Mutating a minibinder against a bacterial DUF7668 domain

The binder covered a broad, largely hydrophobic surface of its target, a bacterial DUF7668 domain-containing protein. This surface took in several strands, the side of a helix and the loops around them, with a rim of polar side chains and exposed backbone. All structures and binding effects described here were predicted by computation, and none was measured in a laboratory.

Target sequence: MEGVLEVSNETAAQIKGYIADYGCTLIELPPESWDTSVCIFMKSYWSVMIDLWTKEEGPSDLVLSAHVFEVENGYSIKIELVYVP

Starting binder, a 92-residue minibinder: RKKPRVSLYYYYYYIILKELKENSKIKFEDFPVAEEALKNLNVFVKGLQEGDFQSPEVQKSLGIALSLWPRSGFAVVADDSVEEKAKEKAKQ

The predicted pose of the binder on its target:
Amino acid sequence: MEGVLEVSNETAAQIKGYIADYGCTLIELPPESWDTSVCIFMKSYWSVMIDLWTKEEGPSDLVLSAHVFEVENGYSIKIELVYVP
Amino acid sequence: RKKPRVSLYYYYYYIILKELKENSKIKFEDFPVAEEALKNLNVFVKGLQEGDFQSPEVQKSLGIALSLWPRSGFAVVADDSVEEKAKEKAKQ
């Protein structure tokens, strides 16, 4: 209930495949990543999108998308996808 | 390095949310827990790179990072219809 919801093996494989097909190396996000990151309250949940960074590019076209839900004892997080919009 | 879009819906969803963020005056450098959130998010990013993001410890770090935003009060509030607006644009 609280915490990160289980990611199905299909979703995990799609995320891994997207990152592998992108062909770059993810790196730690620098503090500048907050300039592009979003957290938007959508009435019943927060939508979070984080632009990922790569060694080759700096800011990349890859985006991590997740939803955050308020639950009785905290927050529930669903990883939605990693993709190129 | 360009890839096919997952769908037009997710393209417009992304654009609309980015515009809401850009039109806001919130600066995350004033976010009081930004360093803690980033540190934990980067544990998860390493998991993404290594393909190890399903492990409990890596997921716990993501949970810590993403739960800090709602508690901070720094989230931008959307009017309703982001999902519906994205669907409508994707039909055109």

Each design was built on the best one so far, called the reference, and compared with it. The starting binder was the first reference. Target residues are labelled as such throughout, and all others belong to the binder.

The first design combined V6L in the N-terminal loop with W69Y in helix 3, and was predicted to be harmless, leaving the reference in place. V6 had rested against target Y18, L81 and Y83, of which leucine kept only Y83. W69 had reached target W34, S37, C39, V48 and I50. The smaller tyrosine gave up target V48 and I50 but formed a hydrogen bond to target S37, which may have offset the lost packing.

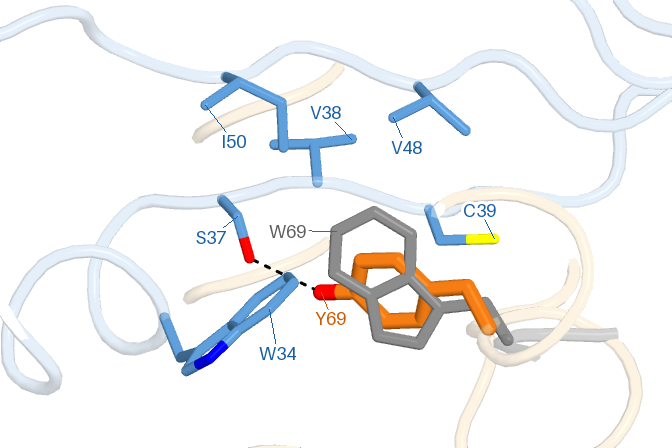
W69Y among target W34, S37, V38, C39, V48 and I50, with the old side chain gray, the new one orange and the target's residues blue, as in all close-ups. Dashes in these pictures mark polar contacts in a single prediction; the text follows the consensus of the predictions, so the two can differ.

With R5M in the same loop and R71Y in helix 3, the modelled interface deteriorated, and both mutations were dropped. R5 had lain against target P85, whereas methionine only grazed target Y83. Position 71 left target Y75 and made hydrogen bonds to target W46 and E70. The binder shifted, and P4 lost its backbone hydrogen bond to target Y18, so the new bonds seem to have come at the expense of the original fit.

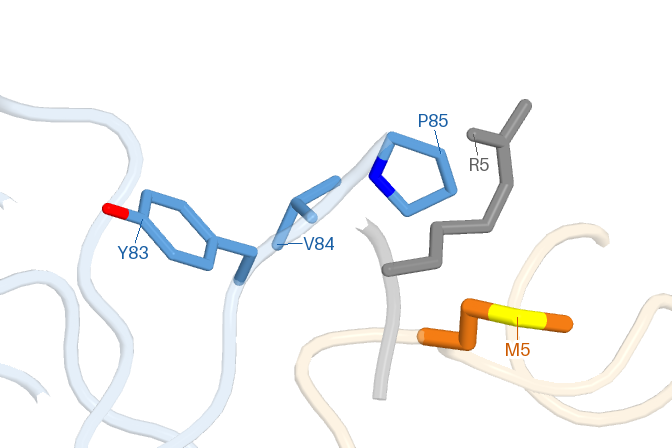
R5M beside target Y83, V84 and P85.

R1N at the N-terminus and A34S in helix 2 made no appreciable difference to the calculation and were not kept. R1 had only brushed target Y22 and E57, and asparagine found no lasting partner. A34 had packed against target W34, which the more polar serine scarcely reached. Both original contacts were probably peripheral.

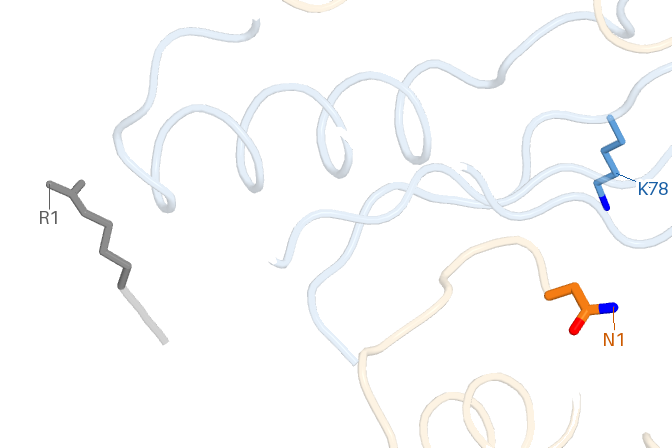
R1N near target K78, with the old binder laid onto the new pose.

Y10R in helix 1, with A75P in the loop before the binder's strand, was predicted to destabilize the complex, so the reference stood. The Y10 ring had covered target L81 and Y83, while the flexible, charged arginine settled on nothing. Proline moved the contact at position 75 from target C39 to W46, and Y13 lost its hydrogen bond to target S47. Proline also restricts the backbone, so either mutation could have been responsible.

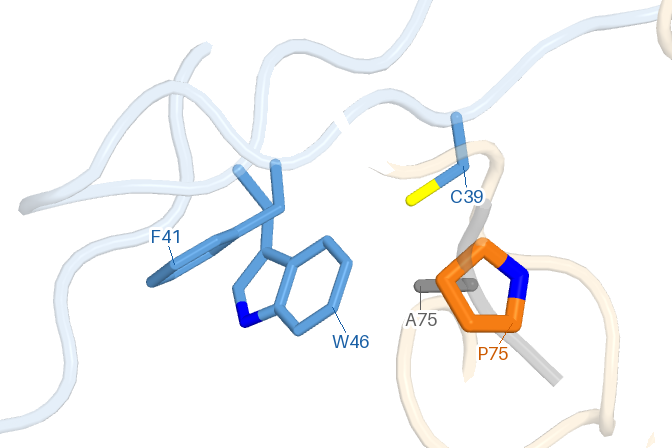
A75P beside target C39, F41 and W46.

The calculation disfavored the next design, L20A in helix 1 with P70F in helix 3, and it was set aside. Alanine was too short to maintain the contact of L20 with target I40. Phenylalanine retained proline's partners, target W46 and Y75, and added target C39, V48 and V68. However, the N-terminal loop lost contacts with target Y18, L81 and P85. Extra packing at one site evidently did not make up for losses elsewhere.

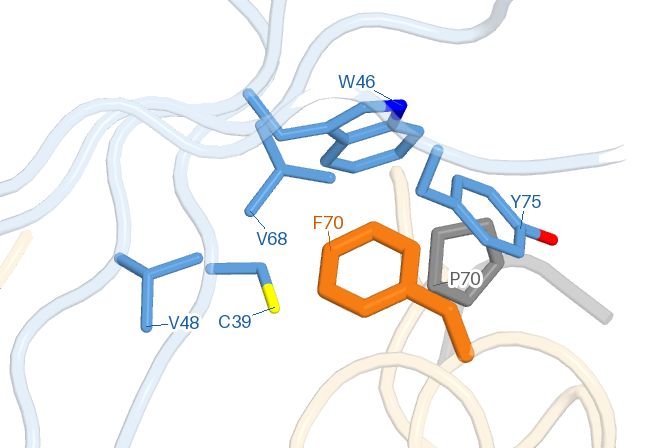
P70F among target C39, W46, V48, V68 and Y75.

Y10W together with A75L brought a large predicted loss and was discarded. Tryptophan lay on target M42 instead of tyrosine's partners, target L81 and Y83, and nearby Y13 lost both target M42 and its hydrogen bond to target S47. Leucine kept alanine's contact with target C39 and added target W46. The bulky indole may have displaced helix 1, although its effect could not be separated from that of the leucine.

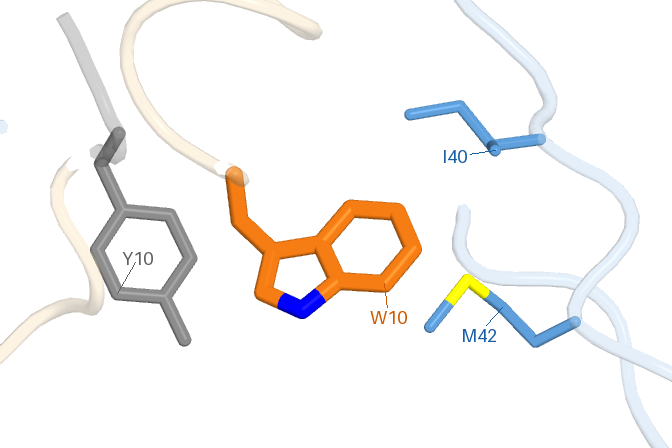
Y10W near target I40 and M42, with the old binder laid onto the new pose.

When P70I was paired with A75R, the modelled interface improved, and this design became the reference. Isoleucine held target W46 and Y75, as proline had, and also reached target V68. One helical turn away, L66 gained target V48 and V68. Arginine gave up alanine's contact with target C39 and only skimmed target W46. A medium-sized hydrophobic side chain at position 70 plausibly suited this nonpolar patch, but neither mutation was tested alone.

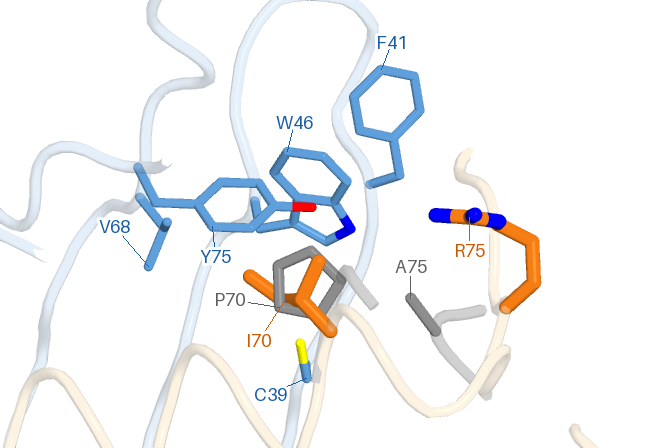
P70I and A75R with target C39, F41, W46, V68 and Y75.

W69Y with the reversion I70P was strongly disfavored by the calculation, and neither was adopted. The binder moved. Position 69 left its site between target W34 and I50 and merely grazed target E2, while position 70 lost target W46, V68 and Y75. Weakening adjacent anchors may have released helix 3. Yet the first design had tolerated Y69 beside P70, so these local contacts did not fully explain the result.

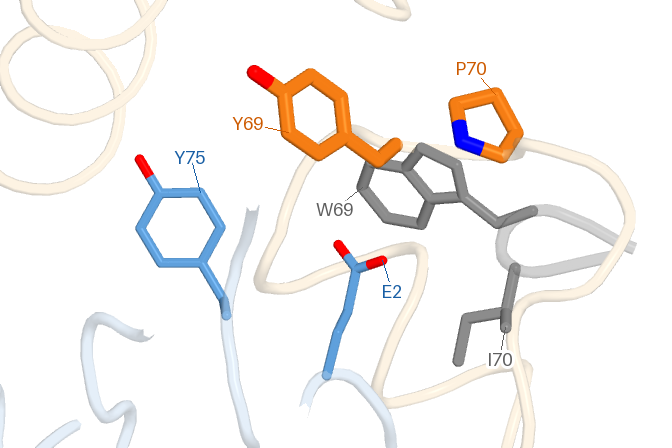
W69Y and I70P with target E2 and Y75, the old binder laid onto the new pose.

F28R, in the loop after helix 1, and L48Y, in helix 2, were together predicted to be very harmful and went no further. Arginine kept phenylalanine's contact with target W34, reached target P31 and formed a salt bridge with target D35. Tyrosine replaced leucine's packing on target I19 and L52 with packing on target K16, I19 and L26. These contacts looked reasonable and did not account for so large a loss, though a larger, polar-tipped ring may have fitted the leucine's site poorly.

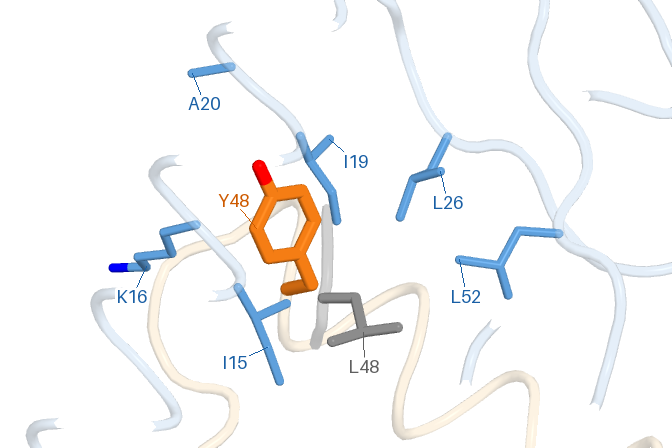
L48Y among target I15, K16, I19, A20, L26 and L52.

Combining W69Y with K89L in helix 4 gave neither a predicted gain nor a loss, and the reference was retained. Neither lysine nor leucine at position 89 engaged the target. Tyrosine stayed against target W34, S37, C39 and V48, lost target V38 and I50, and again formed a hydrogen bond to target S37. With I70 beside it, the smaller aromatic ring appeared to be an adequate substitute.

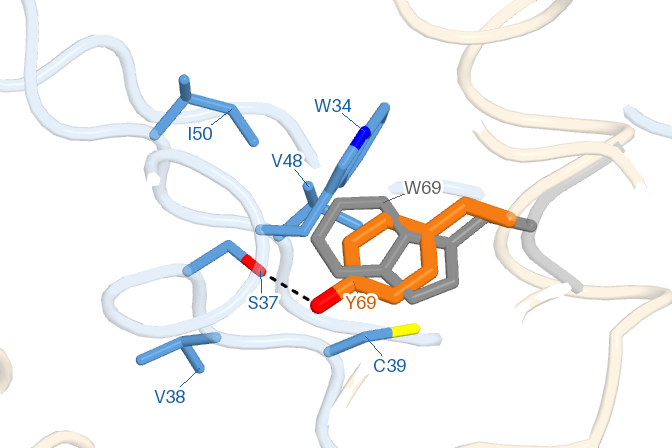
W69Y among target W34, S37, V38, C39, V48 and I50.

Y10S and R71S were jointly predicted to stabilize the complex and were carried forward in a new reference. Position 10 exchanged target L81 for P85 while keeping target Y83, and position 71 still touched target Y75. V6 gained a backbone hydrogen bond with target V84, and Y14 gained packing and a hydrogen bond with target D51. A small residue at position 10 may have let the binder settle against the target's C-terminus, which would also fit the losses in the arginine and tryptophan designs. The share due to R71S remained unknown.

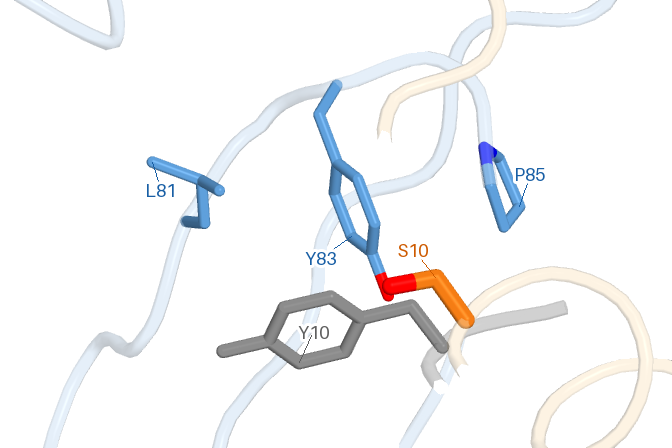
Y10S beside target L81, Y83 and P85.

The modelled interface deteriorated sharply with L20R in helix 1 and F44K in helix 2, so the reference did not change. L20 had packed on target I40, and F44 on target L64 and I79. Neither replacement held a steady contact. Both put a positive charge where a hydrophobic side chain had met nonpolar surface, a likely cause of the loss. A new salt bridge between R5 and target D61 did not rescue the design.

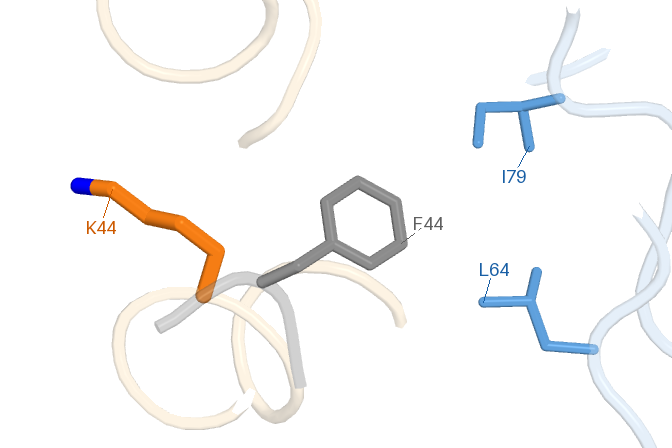
F44K beside target L64 and I79.

W69Y with the reversion S71R was predicted to be harmful and was not retained. Tyrosine kept all of tryptophan's partners except target I50 and bonded to target S37, while arginine touched target Y75 just as serine had. Farther away, S10 lost target Y83 and P85, and V6 lost its bond with target V84. Since W69Y had been tolerated twice, the arginine was the likelier cause, although its own contacts did not show why.

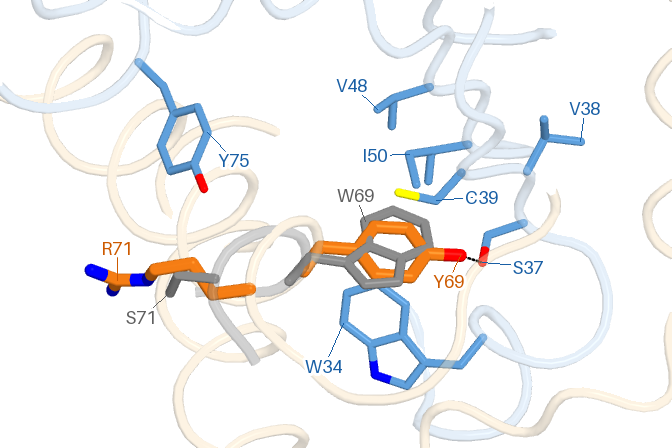
W69Y and S71R with target W34, S37, V38, C39, V48, I50 and Y75.

A predicted loss followed from the reversion S10Y together with L38E in helix 2, and both were abandoned. Where serine had met target Y83 and P85, tyrosine hardly reached Y83, and the hydrogen bonds from V6 to target V84 and from Y14 to target D51 disappeared. L38 had packed on target L29, P31 and W34, but glutamate kept only W34. Renewed bulk at position 10 and a charge on a hydrophobic patch could each have contributed.

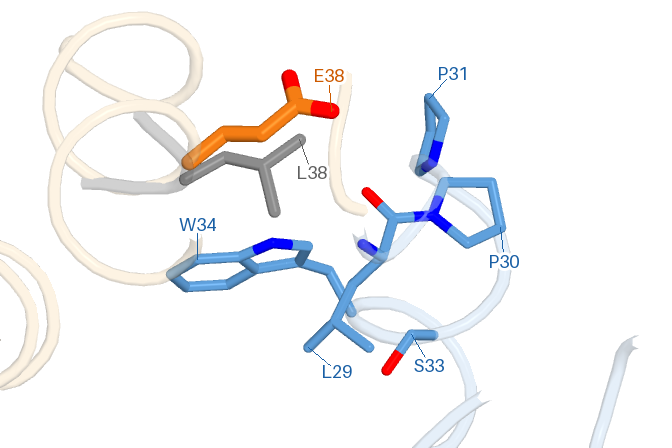
L38E beside target L29, P30, P31, S33 and W34.

V6I in the N-terminal loop and Q49M in helix 2 left the modelled interface about as good as before and did not displace the reference. Isoleucine preserved valine's packing on target Y18 and Y83, without the backbone bond to target V84. Methionine stayed on target L26 and traded target T25 for I27, but could not make glutamine's hydrogen bond to the backbone of target L26. Neither bond therefore seemed indispensable.

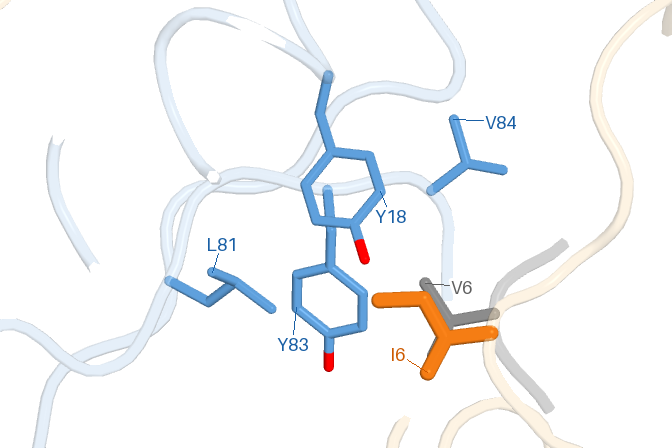
V6I beside target Y18, L81, Y83 and V84.

F28I in the loop after helix 1, with L66P in helix 3, was heavily disfavored by the calculation and was not kept. F28 had lain against target W34, and L66 against target V68 and I77. The mutant could not be placed reliably on the target, so its contacts could not be interpreted. Proline lacks the amide hydrogen needed within a helix and may have distorted helix 3, though the loss of the F28 ring could also have mattered.

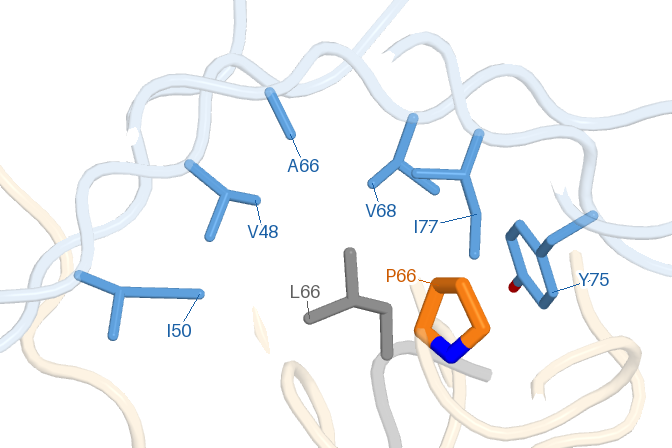
L66P among target V48, I50, A66, V68, Y75 and I77.

The best design overall carried Y10S, P70I, R71S and A75R. The calculation favored it strongly over the start, and its interface was predicted with confidence.

Final binder: RKKPRVSLYSYYYYIILKELKENSKIKFEDFPVAEEALKNLNVFVKGLQEGDFQSPEVQKSLGIALSLWISSGFRVVADDSVEEKAKEKAKQ

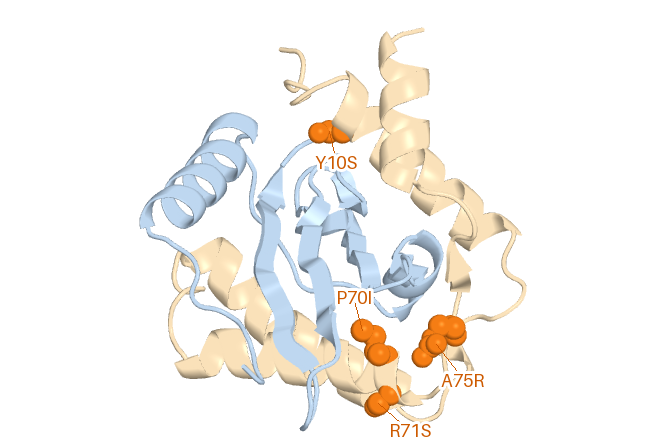
The whole final complex, with the target pale blue, the binder pale orange and the side chains that differ from the start as orange spheres.

For this target, the predictions favored hydrophobic side chains on the binder's helices: L20 on target I40, L38 on target L29, P31 and W34, F44 on target L64 and I79, L48 on target I19, and L66 on target V68 and I77. They favored tryptophan or tyrosine at position 69, next to an isoleucine at 70 that covered target C39, W46, V68 and Y75. Small serines were preferred at positions 10 and 71, and R75 finished against target F41. The final model also featured polar contacts at positions never mutated, including Y13 to target S47, Y14 and K18 to target D51, and backbone pairing of V76 and A78 with target F41.

The predictions argued against charges at positions 20, 38 and 44, bulk at 10, proline at 66 or 70, and replacing F28. Because mutations always came in pairs, each of these preferences remained an inference. Added contacts alone were a poor guide, and the favored designs made their local gains while keeping the rest of the binder seated.